# Fitting a nanobody to the helices and loops of a DUF6953 protein

A surface that mixes charged and oily side chains poses a chemical problem: a binder has to cover the hydrocarbon without leaving polar groups stripped of water and unpaired. The site on this DUF6953 family protein from Micrococcaceae was such a surface, spread over helices, strands and loops.

Target sequence: MTETVAKDHKPVNASLVAEWLLAQIEAAAPRYAYQNQLVAKIRKEFGAEWSYQNANGNWAISKEVLKEFGKLKYPNLQWHTGSQAWQVVSDEELERIVARQERARDRKKARDAAKAARAQELTLEAASD

Starting nanobody (VHH): QVQLQESGGGLVQAGGSLRLSCAASGSTFGFSVADWDRQAPGKQRELVATIIGSSSIKYADSVKGRFTISRDNAKNTVYLQMNSLKPEDTAVYYCNAREFDYDGILQSYWGQGTQVTVSS

Structure prediction before any mutation:
């Protein structure tokens, strides 16, 4: 049996686990909610079927839960790849994150444009010789 | 994958109102930033309004007090309520939405644009 009845008589399914996962992350705000700790809590609260062990030997949250969790995401809910953690950030922090990435993209665009202009210049010089 | 569809443009008399909508499909994480830009004939594209997160909002000076940007996260849709429209507001209006991918990179998507024409 892949579902159990929760204390309030709701069946346990991926959607319920995903909603609970979001609540844990929100309760930690503004601190990081680390994925390894969240998966351990999921295993304790709902059982091992909502997790799996990845190639590195670390527990990971099941694909079904992550799919449902993806439907619950909102702008201030951020994933930190380096820390393997979720964080609910303030609007001010999100603004800073966005501005940083936009500056990086603008620098790349400028580099690509300069590279294209130089390549065209060299092609025109070669043709005139 | 992510596609934006603008709607709500049209012809309106000066002093009138329009509500533009921008609905995102194919989004899996929800967008963190949405902009409305506009481009009038012979002019450069300009930022009209931006919303970051739930409530960090900025407007171009030319539309402050007349336009309101808002969002409905459940529908993954952004709105631009345009009141007290002027002939100078005539332009193609574009929606831009940005969301973080799995690698934490902010990806940017544009709609095709919707025409707003304000007659005097």

Residues are numbered sequentially along each chain, with no antibody scheme applied. However reasonable they look, all structures and binding effects here were computed, and none was measured. Each step modified the best design so far, called the reference, and was judged against it.

## The CDR loops and their footing

The first step, Ser54Arg + Asp103Trp, was predicted to be beneficial and became the reference. The starting nanobody could not be placed reliably on the target. Now Arg54 in CDR2 lay against target Tyr74, with backbone hydrogen bonds to Asn76 and Asp91, while Trp103 in CDR3 had one to target Thr81. Either substitution could have been responsible.

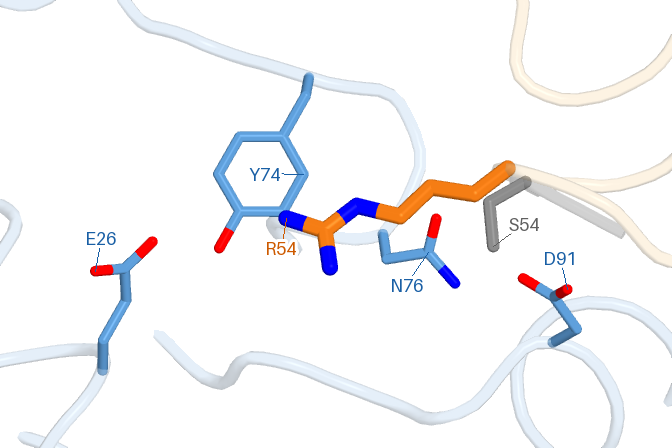
Ser54Arg near target Tyr74, Asn76 and Asp91, with the old side chain gray, the new one orange and target residues blue. These views use one predicted model apiece and draw its polar contacts as dashes; the discussion ignores those that don't recur across predictions.

Ala34Val, in CDR1, was computed to be favorable and was kept. Neither side chain made lasting contact with the target, so the interface offered no explanation. The larger valine may have improved packing within the nanobody.

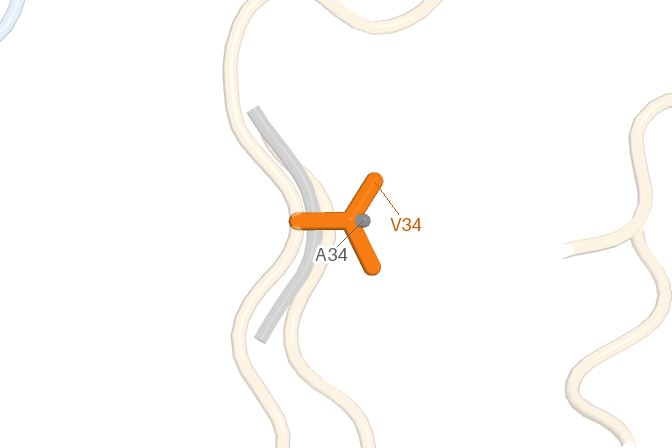
Ala34Val, with no target residue near enough to be drawn.

## CDR1 and the target loop around Pro75

Phe29Pro + Phe31Lys was predicted to be neutral, leaving the reference unchanged. The two CDR1 phenylalanines had only grazed target Lys73 and Pro75, respectively. Pro29 made no lasting contact, and Lys31 brushed target residues 73 to 75. Apparently neither ring had contributed much.

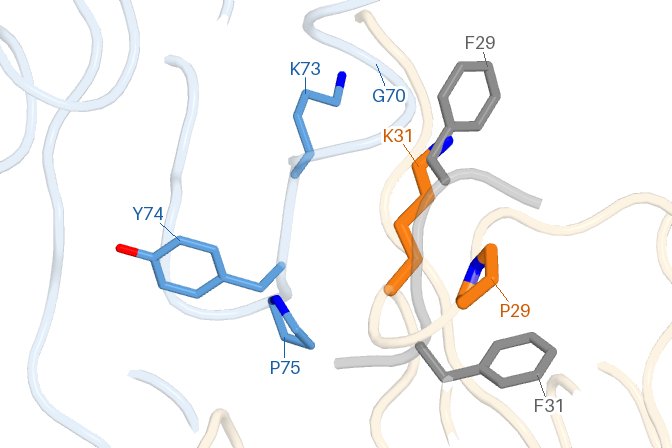
Phe29Pro + Phe31Lys near target Lys73, Tyr74 and Pro75, with the old binder superposed on the new pose.

Ser32His + Ser55Lys was computed to be unfavorable. His32 kept the serine's contact with target Leu94 and added packing and a hydrogen bond at Pro75. In CDR2, however, Lys55 retained only its backbone bond to target Asp91, and neighboring Ser56 also lost a hydrogen bond there. Those losses may have outweighed the gains.

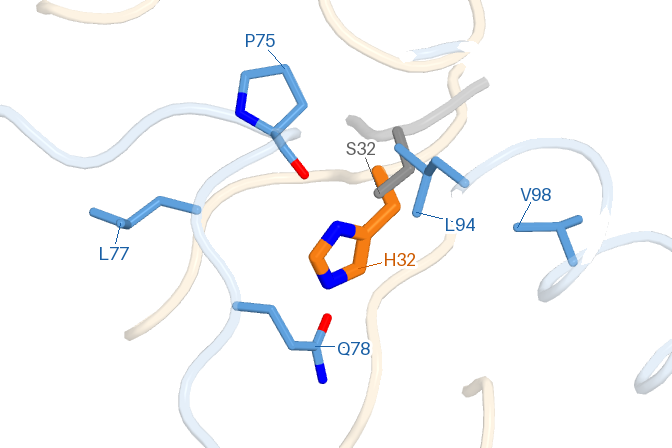
Ser32His beside target Pro75, Gln78 and Leu94.

## CDR2 and CDR3 along the Asp91 helix

For Ile52Lys + Phe100Tyr, the effect was predicted to be strongly deleterious, and no reliable complex emerged. Ile52 in CDR2 had rested on target Glu95, and Phe100 in CDR3 among target Gln78, Ile97, Val98 and Gln101. Burying either a new charge or a new hydroxyl could have been costly.

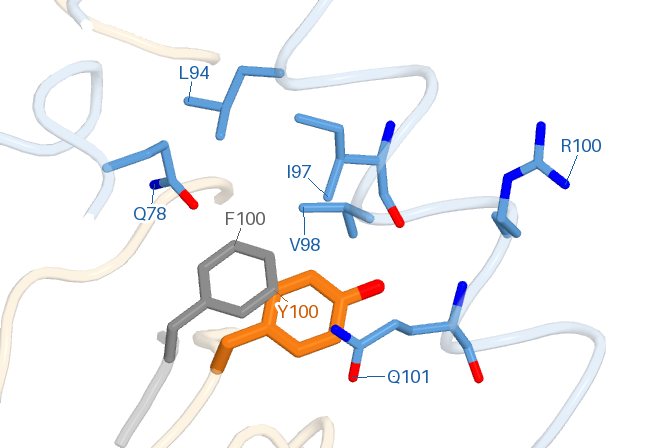
Phe100Tyr superposed on the reference pose, near target Gln78, Ile97, Val98 and Gln101.

Arg54Tyr + Phe100Tyr was computed to be highly unfavorable, with the binding mode left undefined. It replaced the arginine lying on target Tyr74 and again added a hydroxyl to the CDR3 ring. Suspicion fell on the shared Tyr100, although it was never tested alone.

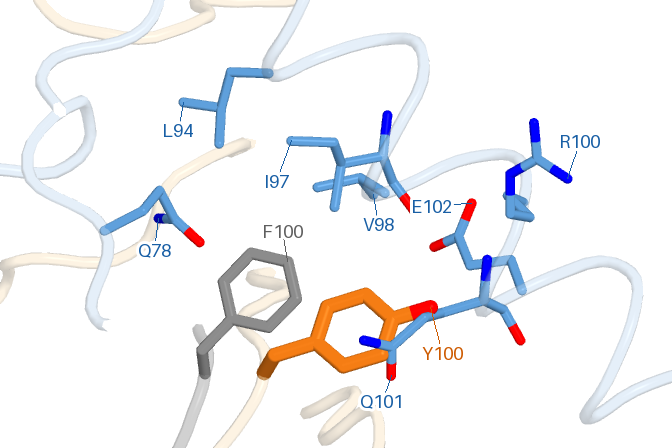
Phe100Tyr from this variant on the reference pose, beside target Leu94, Ile97 and Val98.

Next came Phe31Gln + Phe100Ser, predicted to be severely deleterious and giving no dependable placement. Binder Phe31 had already been replaced without evident harm, so the likelier cause was that a small, polar serine could not cover target Ile97 and Val98.

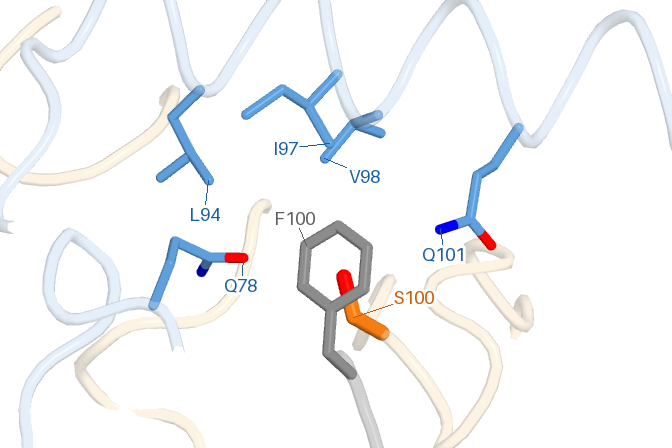
Phe100Ser overlaid on the reference pose, facing target Gln78, Ile97 and Val98.

Arg54Lys + Ser108Thr was predicted to be neutral and was not adopted. Lys54 lost the packing on target Tyr74 but kept the backbone bonds to Asn76 and Asp91. In CDR3, Thr108 hydrogen-bonded to target Arg105, which serine had only skimmed. The effects were either small or offset each other.

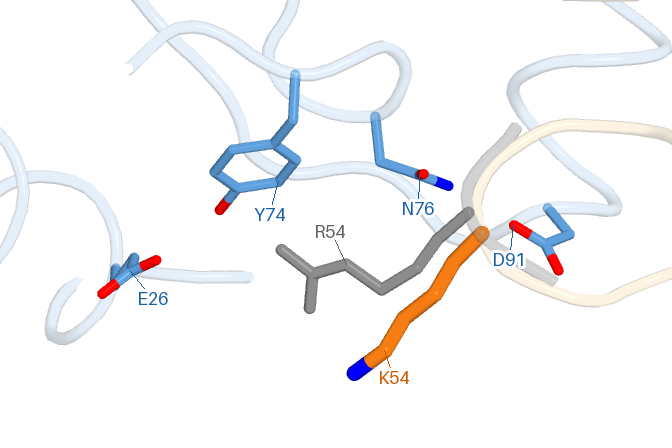
Arg54Lys near target Tyr74, Asn76 and Asp91.

Gly53His + Phe100Leu was computed to be very unfavorable, and the nanobody had no settled position. Gly53 in CDR2 had sat lightly against target Pro75, Asn76, Asp91 and Leu94, probably with little room for a ring. At the same time, leucine removed the flat aromatic face from binder position 100.

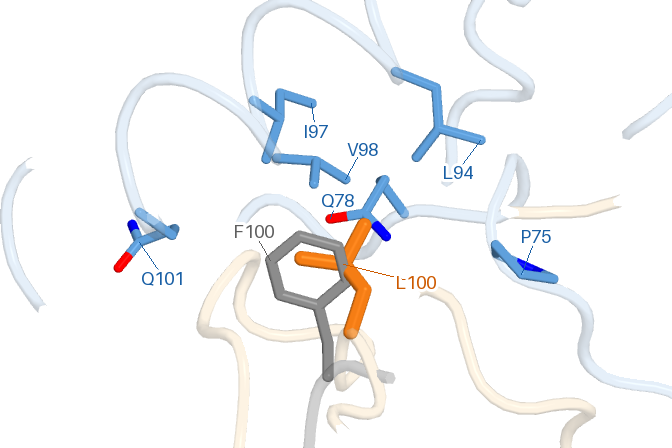
Phe100Leu among target Gln78, Leu94, Ile97 and Val98.

## The acidic residues and their surroundings

Phe29Ser + Ser55Gly was predicted to be beneficial and became the reference. Ser29, like the phenylalanine, only brushed the target loop. Gly55 gave up the serine's side-chain bond to target Asp91 but kept the backbone bond. Elsewhere, binder Ser108 gained a hydrogen bond to target Arg105, and binder Leu106 lost one to Gln101. These contacts did not clearly explain the gain, though glycine may have relaxed the CDR2 turn.

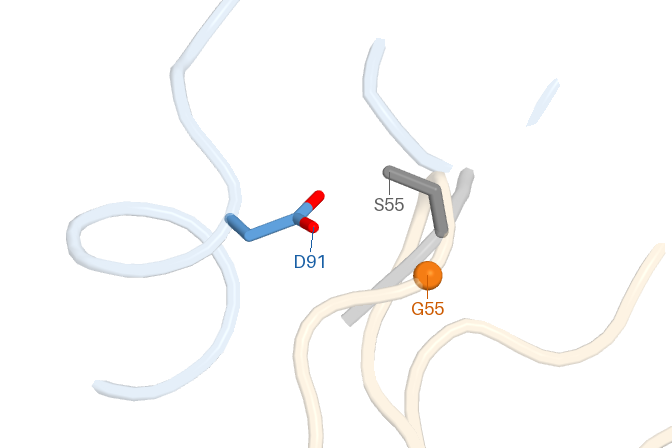
Ser55Gly beside target Asp91.

The pair Lys58Val + Tyr102Asp was computed to be unfavorable. Lys58 in CDR2 had formed a salt bridge with target Glu95, whereas Tyr102 in CDR3 had scarcely reached target Lys73. Neither replacement held a steady contact. The lost ion pair was the most visible cost, but the new aspartate may have contributed.

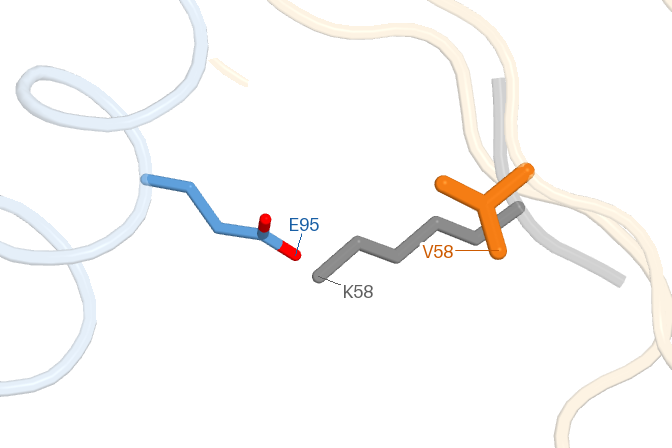
Lys58Val opposite target Glu95.

Ser56Asn + Leu106Asp was predicted to be strongly deleterious, yielding no credible complex. Binder Ser56 had held target Asp91 through both backbone and side chain, and Leu106 in CDR3 had covered target Val98, Gln101 and Glu102. An aspartate there would have faced both hydrocarbon and a like charge, while asparagine may have fitted poorly against Asp91.

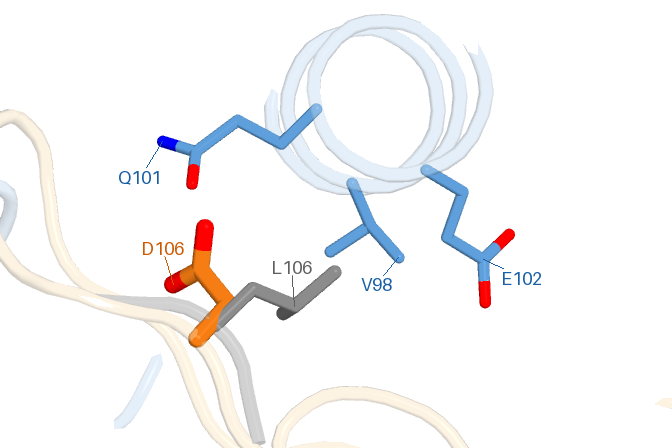
Leu106Asp superposed on the reference pose, near target Val98, Gln101 and Glu102.

The single substitution Ser32Trp was computed to be unfavorable. The indole lay on target Pro75, and the serine's contact with Leu94 was lost, as was the bond from binder Ser108 to target Arg105. Together with the earlier histidine variant, this suggested that bulk at this CDR1 position disturbed the seating of neighboring loops.

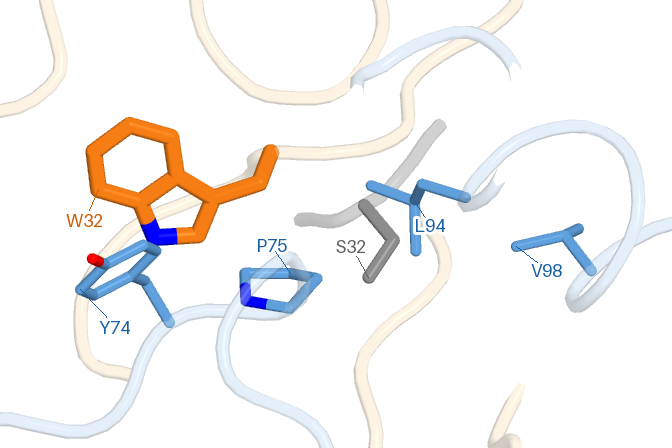
Ser32Trp near target Tyr74, Pro75 and Leu94.

With Gly53Tyr + Ser56Ala, the result was predicted to be severely deleterious, and the nanobody shifted on the target. Tyr53 leaned on target Pro75, while Ala56 exchanged the serine's hold on Asp91 for a backbone bond to Glu95. Crowding at the former glycine and loss of the hydroxyl were both plausible causes.

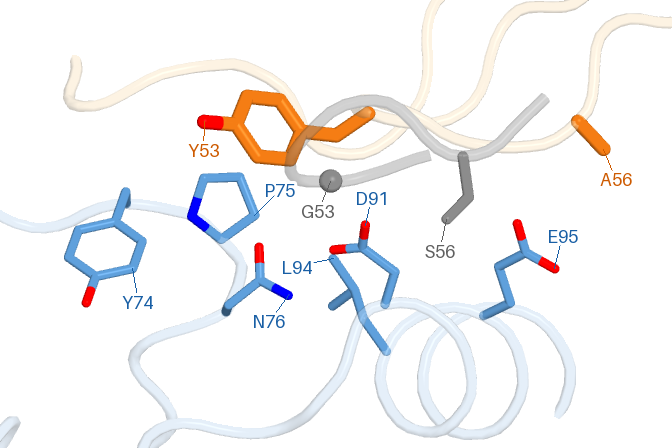
Gly53Tyr + Ser56Ala near target Pro75, Asp91 and Glu95.

Ser56Asp + Leu106Arg was computed to be highly unfavorable, leaving no trustworthy binding mode. Asp56 would have put a carboxylate where serine had bonded to target Asp91. Arg106 might in principle have paired with target Glu102, but it was probably a poor substitute for leucine over Val98.

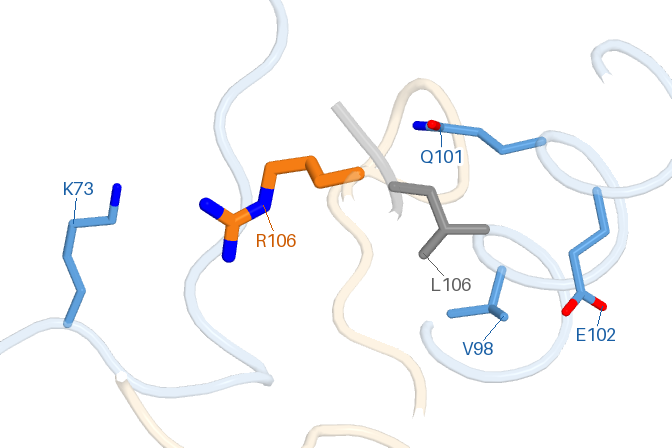
Leu106Arg overlaid on the reference pose, beside target Val98, Gln101 and Glu102.

## The surface beneath CDR3

Phe100Leu, now on its own, was predicted to be strongly deleterious. Leucine contacted target Leu94 in place of Gln78, Ile97, Val98 and Gln101. The nanobody moved, and its Ser56 lost the hydrogen bonds to target Asp91. Hydrophobicity alone therefore seemed insufficient, and the ring's size and shape probably kept even CDR2 in register.

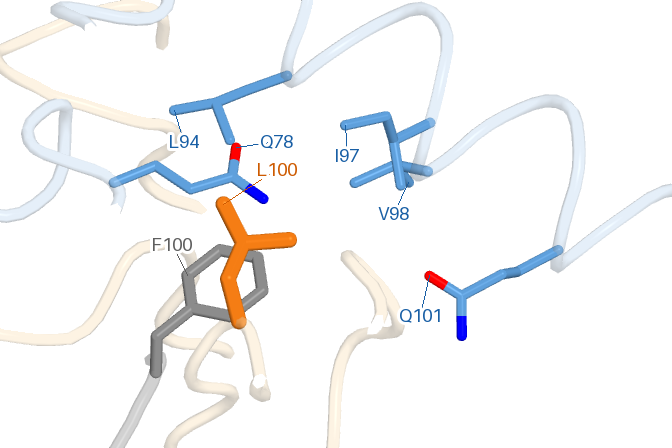
Phe100Leu with target Gln78, Leu94, Ile97, Val98 and Gln101.

Gly55Arg + Arg98Val was computed to be very unfavorable. Arg55 preserved the backbone bond to target Asp91. In CDR3, however, Arg98 had lain across target Val98 and formed a salt bridge with Glu102, and its short replacement hardly reached either. That loss was the likelier cause, although it was not isolated.

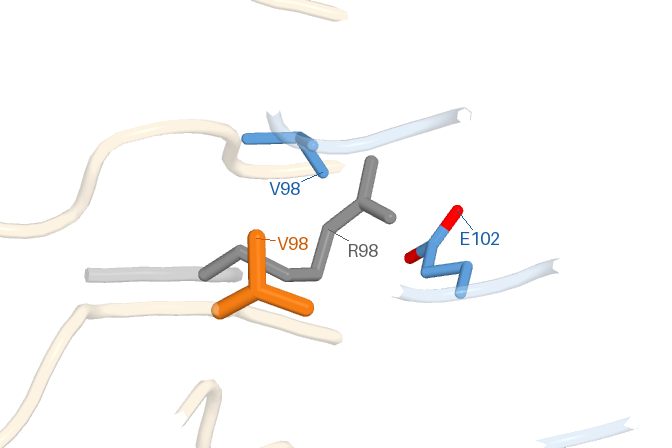
Arg98Val opposite target Val98 and Glu102.

Ser56Thr + Tyr102Leu was predicted to be beneficial and was carried forward. Threonine retained a hydroxyl and the serine's contacts with target Asp91. Where Tyr102 had merely grazed target Lys73, Leu102 settled against Leu66, Phe69 and Trp86, and binder Trp103 also reached Leu66. Binder Phe100 gained a backbone bond to target Lys73 and traded Gln101 for Leu94, while binder Arg54 lost its packing on Tyr74 and its bond to Asn76. The newly covered hydrophobic patch plausibly explained the gain, though threonine may have helped.

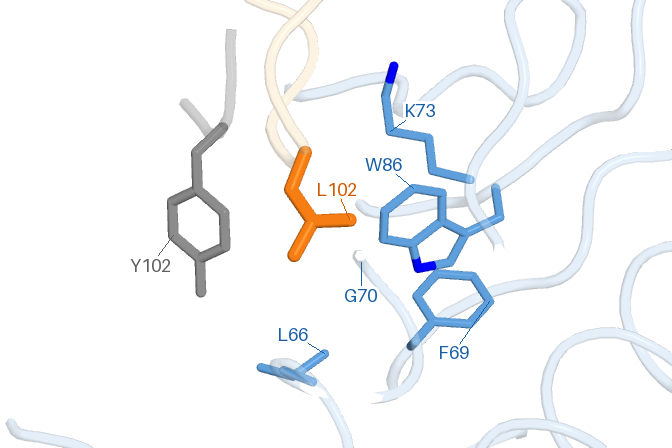
Tyr102Leu near target Leu66, Phe69, Lys73 and Trp86.

## The whole interface

That step gave the best design, which carried Phe29Ser + Ala34Val + Ser54Arg + Ser55Gly + Ser56Thr + Tyr102Leu + Asp103Trp. The combination was computed to be far more favorable than the start, with a confidently modelled interface.

Final sequence: QVQLQESGGGLVQAGGSLRLSCAASGSTSGFSVVDWDRQAPGKQRELVATIIGRGTIKYADSVKGRFTISRDNAKNTVYLQMNSLKPEDTAVYYCNAREFDLWGILQSYWGQGTQVTVSS

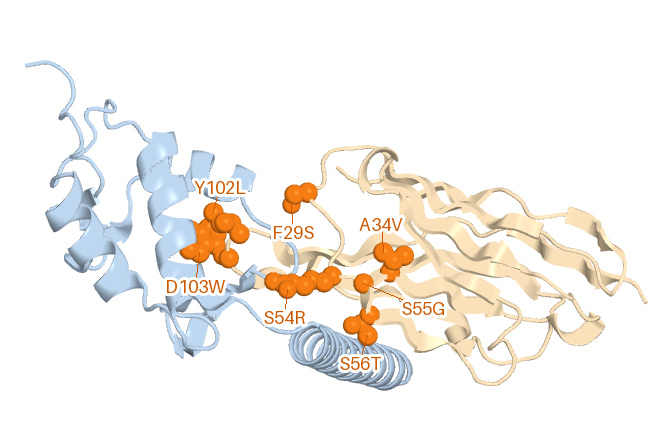
The final complex, with the target pale blue, the binder pale orange and side chains that differ from the start as orange spheres.

The predictions favored a binder whose CDR3 covered two hydrophobic areas. Phe100 and Leu106 lay on the target helix around Val98, while Leu102 and Trp103 covered the patch around target Leu66 and Trp86. The case for phenylalanine at position 100 was the clearest, since even leucine alone was predicted to be strongly deleterious.

The helix's acidic residues each had a partner in the favored models: the CDR2 backbone and a small hydroxyl side chain at binder position 56 for target Asp91, binder Lys58 for Glu95, and binder Arg98 for Glu102. Binder positions 29 and 31 appeared tolerant. Mostly on the evidence of paired substitutions, the predictions argued against bulk at binder positions 32 and 53, long basic side chains at 55, a carboxylate at 56, either charge at 106, and removal of either salt bridge.